# Side-chain changes in a minibinder against shikimate kinase

The target was a bacterial shikimate kinase, an enzyme of the pathway that leads to aromatic amino acids.

Target sequence: MSRGAIQNIALTGFMAVGKSAVGRALARKLRRRFVDLDRLIEKAEGMRVRDIFSQKGESYFRQLEKKALAAVLQQEGQVIATGGGVVMDEQNLKMLREKSLLVCLTASPDVLVKRAGNGAKRPLLKGLDRKGRVEELLKQREKNYAQAHAIIDTSQLTVEQIVEKIIHLLNVEK

Starting sequence of the 66-residue binder: SPPMTKEQILAEMKKVKAIMDEIVAKFKAAGRDMSEEEEKEYDKLFEYYNILAIRLKVLEAELAAQ

Structure prediction before any mutation:
């Protein structure tokens, strides 16, 4: 632990943008705890997120996500990877902005489709127009992602380069 | 085993926090960094603490709805 009361850093952004990989690398470099919000939810429920959606519904998952976020944000000094839809709830967005440096990781639709294509097990991207699906979801979420304290386009960046950009943001925001 | 009550969750969270604080105090008193074994233990406790906190909020919401 490098300092006393240290602000949280929260990562948001679309699926396959690399929030978990960036979050782990950032946490290690800053000597902070890494939290993956979806993993915590799965462990608390004893179910995978996909199974929570199919068996209990999206509304149930979103309420659980809100409770998990509120619980995690009572701690300080964390790097938190959040699900891509977490900021679509206005209360969640407010909590994240108040309790953390909120950084949105983004990439071009082409890059996101390519990165998600490495997960051939993604049924909702199995259709004929995966790029169109990605573009539609990004458009839907655009206004909320724009409310992050910072936005980093990851299309041409390595994990290490993204981590260094986030650390630079911490230093500039003094 | 039966589900935990609110009081049991709170008591468990307090116990977990105390163990985490003890780990921190131990390596700081020794003037050293946390060992790999201590890091693994601390990480497990931190995750468990957050799991308990999530379950507490879910339980509180359920009780409020009754």
């Amino acid at each position: 632990m490098s300092r006393g009361a240290i602000q949280n850093i929260a990562l948001t952004g679309f699926m396959a943008v690399g929030k978990s990989a960036v979050g782990r690398a950032l946490a290690r470099k800053l000597r902070r705890r890494f939290v993956d919000l979806d993993r915590l939810i799965e462990k608390a429920e004893g179910m995978r997120v996909r199974d929570i959606f199919s068996q209990k519904g999206e509304s149930y998952f979103r309420q659980l996500e809100k409770k998990a976020l509120a619980a995690v944000l009572q701690q300080e000094g964390q790097v938190i990877a959040t699900g891509g839809g977490v900021v679509m709830d206005e209360q969640n967005l407010k909590m994240l902005r108040e309790k953390s440096l909120l950084v949105c990781l983004t990439a071009s639709p082409d890059v996101l489709v390519k990165r998600a294509g490495n997960g051939a097990k993604r049924p909702l991207l199995k259709g004929l127009d995966r790029k169109g699906r990605v573009e539609e979801l990004l458009k839907q979420r655009e206004k909320n992602y724009a409310q992050a304290h910072a936005i980093i386009d990851t299309s041409q960046l390595t994990v290490e380069q993204i981590v260094e950009k986030i650390i630079h943001l911490l230093n500039v925001e003094k | 085993s039966p589900p935990m009550t609110k009081e049991q969750i709170l008591a468990e969270m307090k116990k977990v926090k105390a163990i985490m604080d003890e780990i921190v105090a131990k390596f700081k008193a020794a003037g050293r960094d946390m060992s790999e074994e201590e890091e693994k233990e601390y990480d497990k406790l931190f995750e468990y603490y957050n799991i308990l906190a999530i379950r507490l909020k879910v339980l509180e919401a359920e009780l409020a709805a009754q």

The site comprised two helical stretches of the target, R39 to E45 and L64 to V72, and neighbouring strand and loop residues, including R33, V35, Q75 and Q78. The binder met it mainly through its second helix. All structures and binding outcomes described here came from computation rather than experiment.

## The target helices and their flanks

In trial 1, with I54F, the binder's predicted hold on the target tightened. In the binder's second helix, I54 had rested against target L40, A44 and A68. Phenylalanine gave up L40, kept the two alanines and reached target I41, L64 and K67, suggesting that the larger ring filled the space between the helices better. This variant became the current lead.

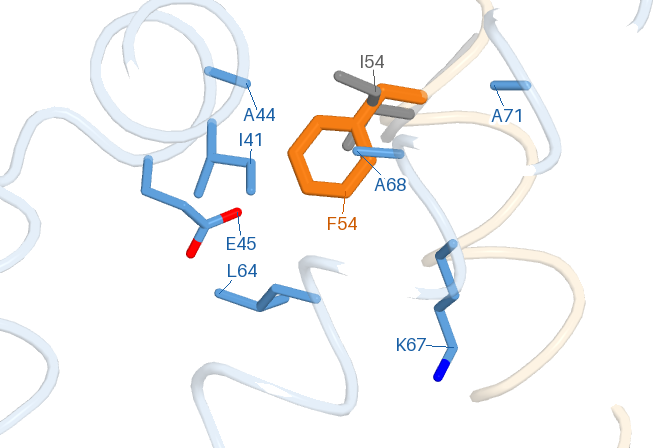
I54F beside target I41, A44, L64, K67 and A68, with the old side chain gray, the new one orange and target residues blue. Throughout, dashed lines are the polar contacts of just the one model drawn; a bond that most other predictions lack is treated as absent in the text.

When trial 2 introduced K28S, N50R and I51D, predicted binding declined sharply, and the binder could not be placed reliably. N50 and I51 had both touched target L40, so charges beside that leucine may have been unfavorable. K28, in the binder's first helix, had made no stable contact. The individual effects could not be separated.

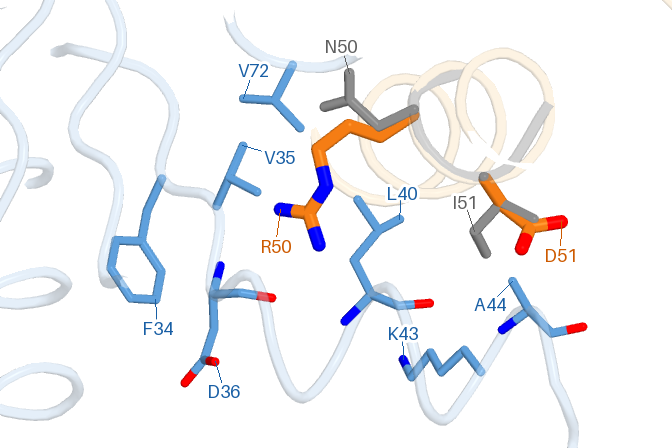
N50R and I51D, laid onto the earlier design's pose, near target L40, K43, A44 and V72.

Trial 3 made three changes: K28Q, N50Y and K57R. The outcome was a large decline in predicted binding, with no dependable model of the complex. Tyrosine may have been too bulky beside target L40, but K57, which had lain against target K67, A70 and A71, changed as well, and the cause remained uncertain.

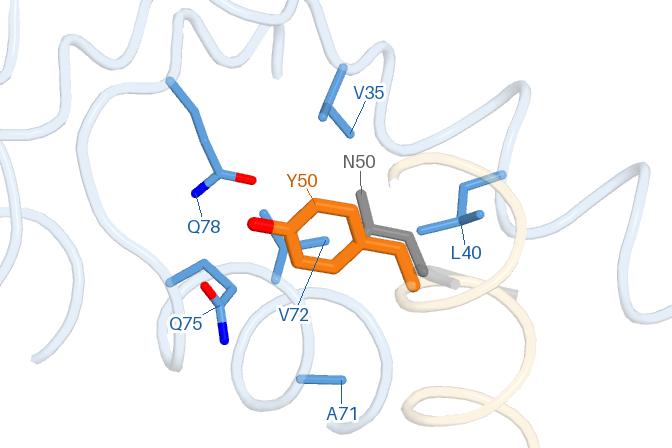
N50Y near target L40, V72, Q75 and Q78.

For F46Q, A53L and A61Y in trial 4, the prediction was much worse binding. No reliable arrangement emerged. The mutations removed an aromatic ring from target R33, V35 and Q78 and enlarged two alanines near target A71 and K67, so either lost packing or crowding could have contributed.

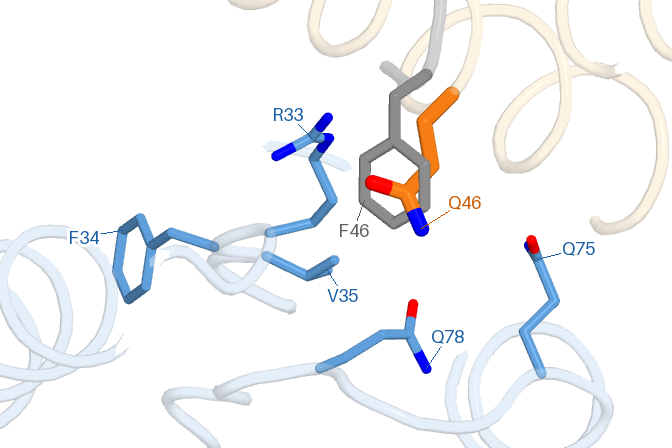
F46Q near target R33, F34, V35 and Q78.

What K57T did in trial 5 was weaken predicted binding. Lysine had spanned target K67, A70 and A71, whereas the shorter threonine reached only K67. The lost packing may have mattered in this particular background.

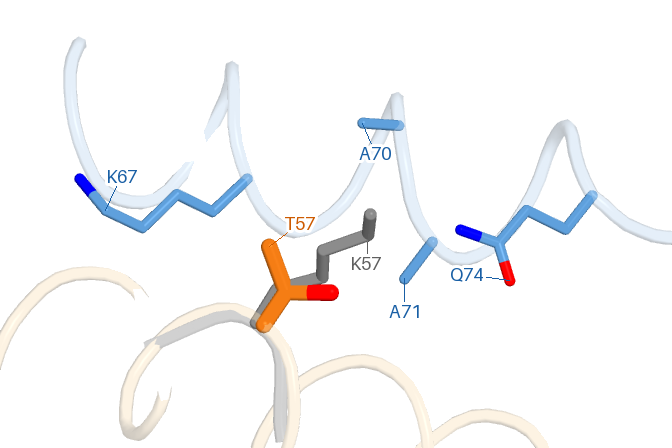
K57T near target K67, A70 and A71.

Computation for K28Q, Y49M and F54S in trial 6 gave far weaker binding, without a trustworthy placement. Y49 had touched target Q75, and F54 had sat between the target helices. A small, polar serine would plausibly leave that space unfilled, although its effect was not isolated.

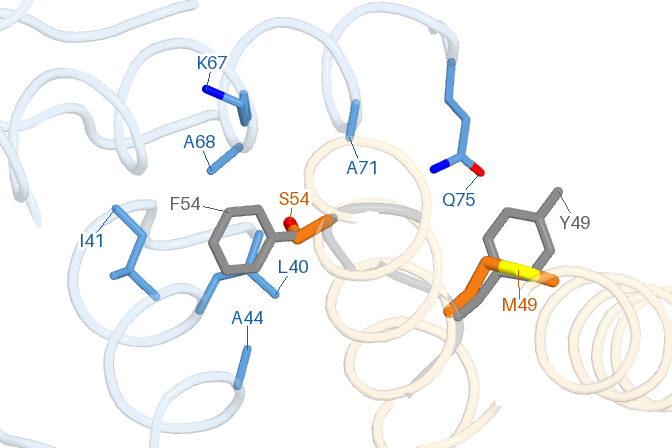
F54S and Y49M, laid onto the earlier design's pose, near target A44, K67, A68 and Q75.

## Around target K43 and K67

With E47M in trial 7, the modelled hold was essentially unchanged. Glutamate had formed a salt bridge with target K43. Methionine instead lay against target L40 and K43, and binder I51 also gained contact with K43. Nonpolar packing apparently offset the lost charge pair, and the mutation was not kept.

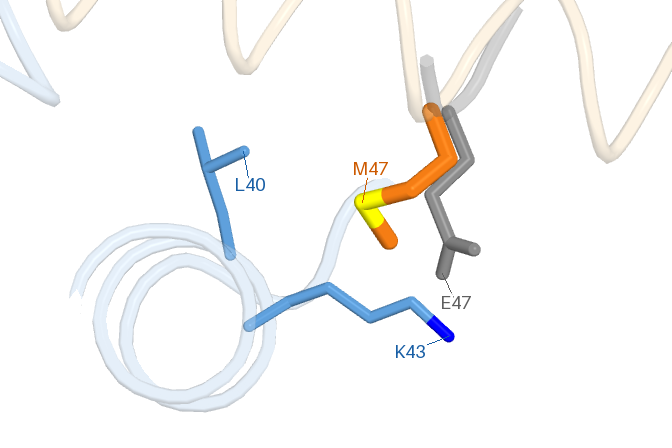
E47M near target L40 and K43.

When A61I entered the current lead in trial 8, predicted binding fell steeply. Both side chains, near the end of the second helix, touched target K67, so the contacts did not explain the loss. A bulkier, branched residue may have fitted poorly there.

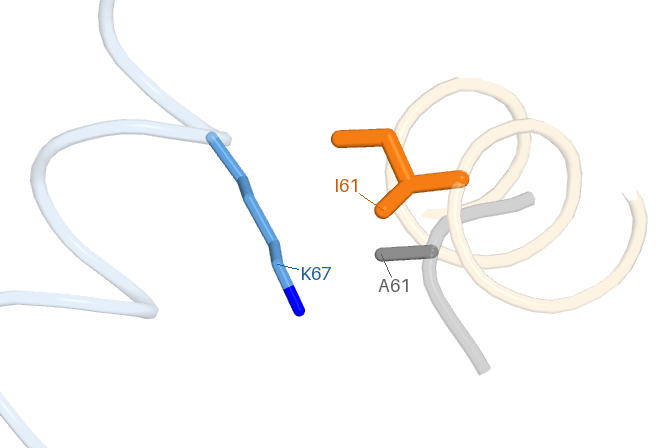
A61I beside target K67.

Trial 9 combined E47M, R55T and V58S, and the result was a large predicted decline. M47 met target R39, L40 and K43, but T55 lost the arginine's hydrogen bond to the backbone of target A44. S58 only grazed target K67, and binder A61 lost contact with it. Since E47M alone had been neutral, the other mutations were the likelier cause.

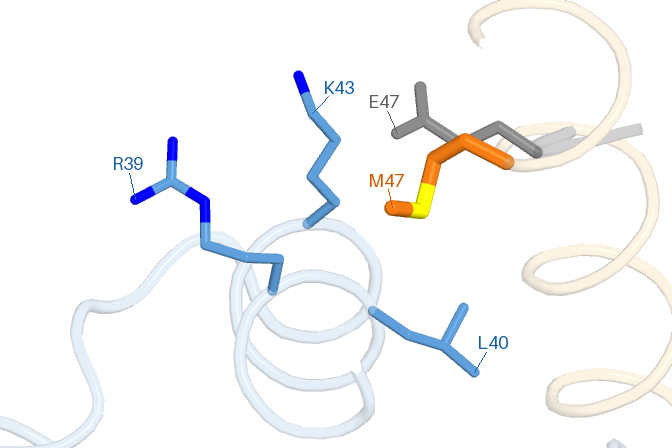
E47M near target R39, L40 and K43.

## Target R33 and the middle of the site

For K15Q, Y42D and K57T in trial 10, the forecast was better binding. Y42 had leaned on target R33, and aspartate formed a salt bridge with it instead. Position 15 made no stable contact before or after, and T57 again reached only target K67. Binder I51 gained target K43, while F46 lost target V35. The new charge pair was a plausible source of the gain, though it was not introduced alone. All three mutations were carried forward.

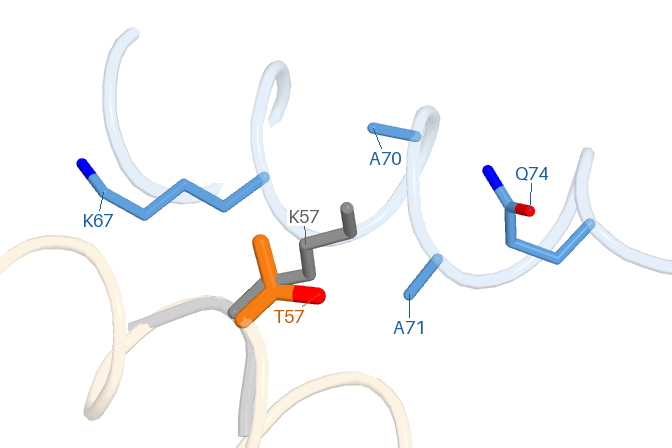
K57T near target K67, A70 and A71.

The effect of V24E, E47W and N50M in trial 11 was to weaken predicted binding. W47 touched target R39 and L40 but lacked the salt bridge to K43. M50 spread across target L40, V72 and Q75 without the asparagine's hydrogen bond to Q75, which binder Y49 also stopped touching. E24 lost valine's marginal contact with target R33. The lost polar interactions may have outweighed the added packing.

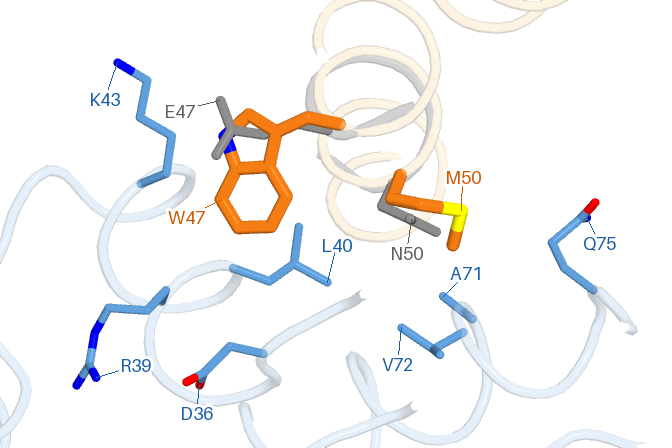
N50M and E47W near target R39, L40, K43, V72 and Q75.

Computed binding for M34S in trial 12 was about the same. This binder loop position, previously without a stable partner, gained a hydrogen bond to target R31, and binder D33 packed against the same arginine. Such a bond may add little where water competes for it. The mutation was not retained.

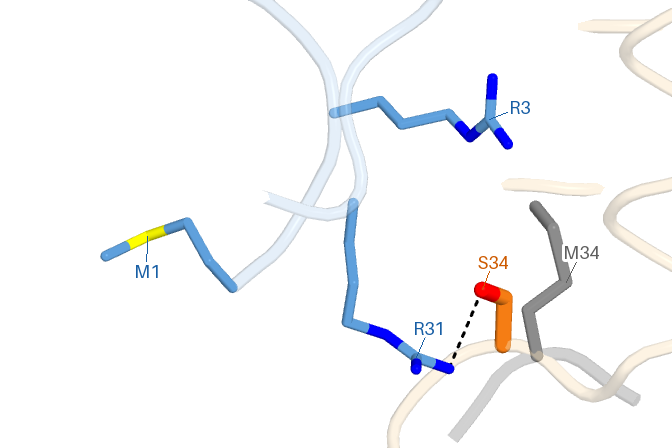
M34S near target M1, R3 and R31.

With D42E, E47K and F54Y in trial 13, the predicted hold loosened greatly. E42 preserved the salt bridge to target R33, but K47 lost contact with target K43, as like charges might. Y54 formed a hydrogen bond to target E45 and left L64, and binder D33 lost its salt bridge to target R31. Either the charge reversal or the added hydroxyl could have been costly, but no mutation was isolated.

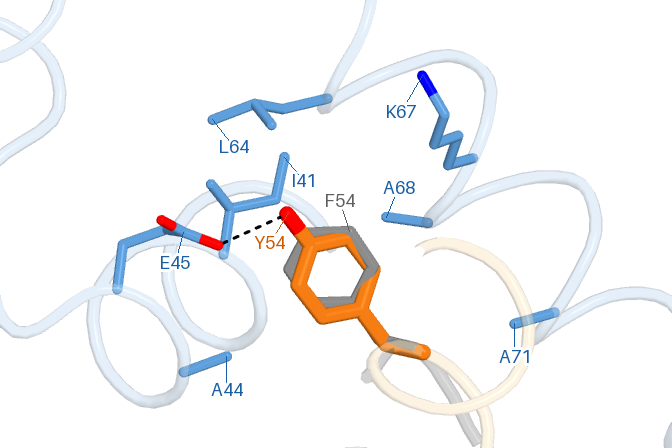
F54Y near target A44, E45, L64, K67 and A68.

When trial 14 introduced E47M into the current lead, predicted binding improved. Methionine exchanged the salt bridge with target K43 for packing across R39, L40 and K43. Its flexible chain probably suited the leucine and the hydrocarbon stems of the two basic residues. The same mutation had been neutral in trial 7, where it did not reach R39, so its value appeared to depend on the surrounding sequence. M47 was carried forward.

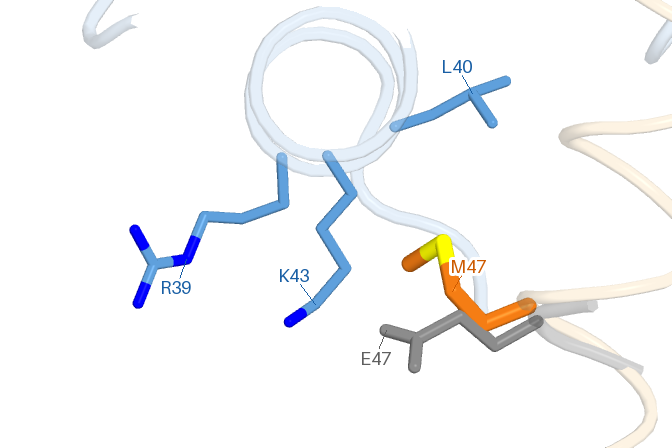
E47M near target R39, L40 and K43.

Trial 15 made a single change, D42R, and the outcome was a steep predicted decline. The salt bridge to target R33 gave way to a glancing contact, and binder M20 lost its packing on R33. Repulsion between the arginines was a likely explanation.

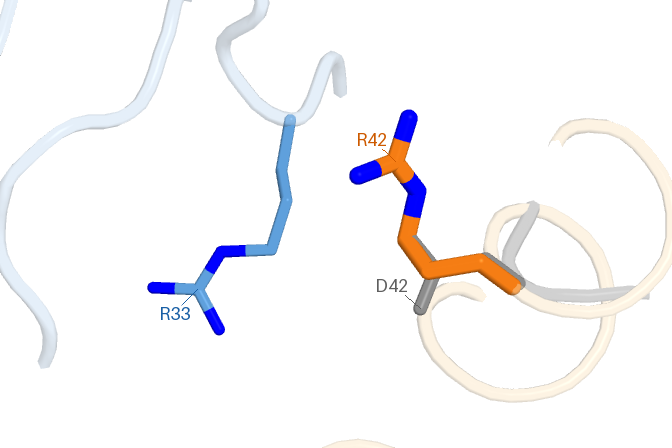
D42R beside target R33.

## Along the binder's two helices

For T57K in trial 16, the prediction was little or no change. Lysine touched target A70 and A71 in place of threonine's contact with K67. Before trial 5 it had touched all three, which may explain why it had been preferable then. T57 stayed.

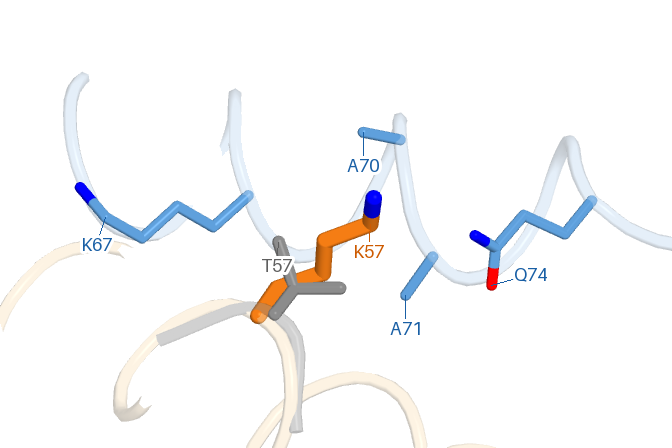
T57K near target K67, A70 and A71.

What N50R did in trial 17 was greatly weaken predicted binding. Arginine kept target L40, packed against V72 and Q75, and formed a hydrogen bond to Q78 instead of Q75. Despite this wider reach, a long, charged side chain seemed to fit less well than the compact, neutral asparagine.

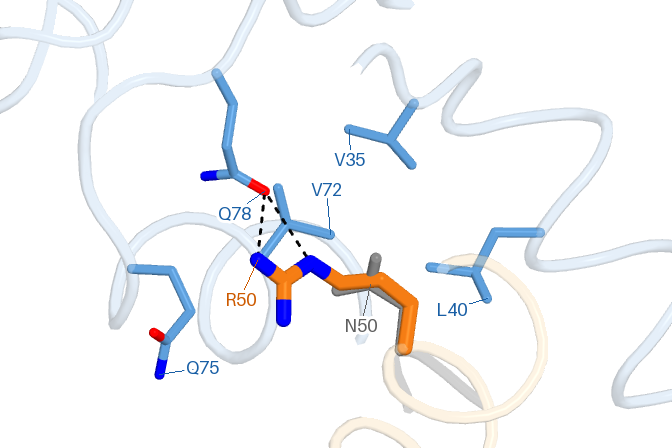
N50R near target L40, V72, Q75 and Q78.

Computation for M47F in trial 18 gave weaker binding. The ring touched target R39, L40 and K43, as methionine had. Binder F54 gained target I41, but R55 lost its hydrogen bond to the backbone of target A44, suggesting that the rigid ring had shifted the binder's helix.

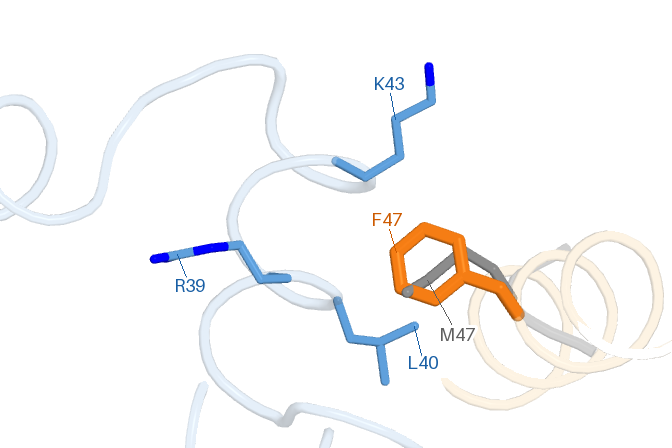
M47F near target R39, L40 and K43.

With M20E in trial 19, the modelled hold loosened. From the binder's first helix, methionine had rested against target R33, and glutamate formed a salt bridge there instead. Because binder D42 already paired with that arginine, a second acid may have been worth less than the packing it replaced.

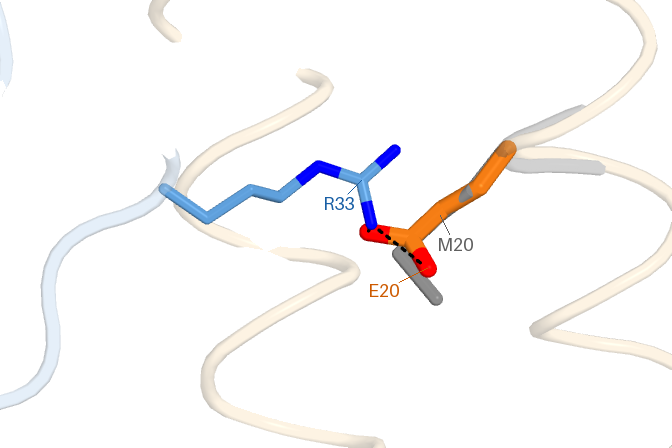
M20E beside target R33.

## The whole interface

The best design was that of trial 14, which carried K15Q, Y42D, E47M, I54F and K57T. It was predicted to bind far better than the starting design, with a confidently modelled interface.

Final sequence: SPPMTKEQILAEMKQVKAIMDEIVAKFKAAGRDMSEEEEKEDDKLFMYYNILAFRLTVLEAELAAQ

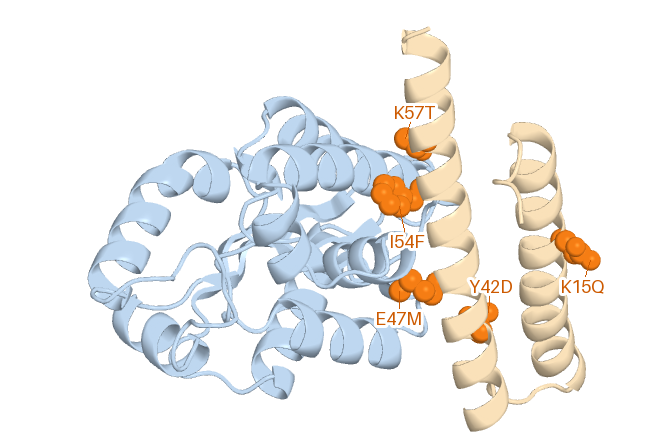
The final complex, with the target pale blue, the binder pale orange and side chains that differ from the start as orange spheres.

The predictions favored a largely nonpolar face on the binder's second helix, with phenylalanine at 54 between the target helices and flexible methionine at 47 across target R39, L40 and K43. They also favored a compact amide at 50 bonded to target Q75, a small residue at 61, and an acid at 42 with methionine at 20 against target R33. Binder F46, Y49, I51 and V58 supplied further packing, and R55 a hydrogen bond to the target backbone, although these were changed only in combinations. Position 57 accepted threonine or lysine in the final background.

The substitutions to avoid, by these predictions, were arginine at 42 or 50, isoleucine at 61, phenylalanine at 47 and glutamate at 20. Evidence from combined mutations also argued, less firmly, against serine or tyrosine at 54.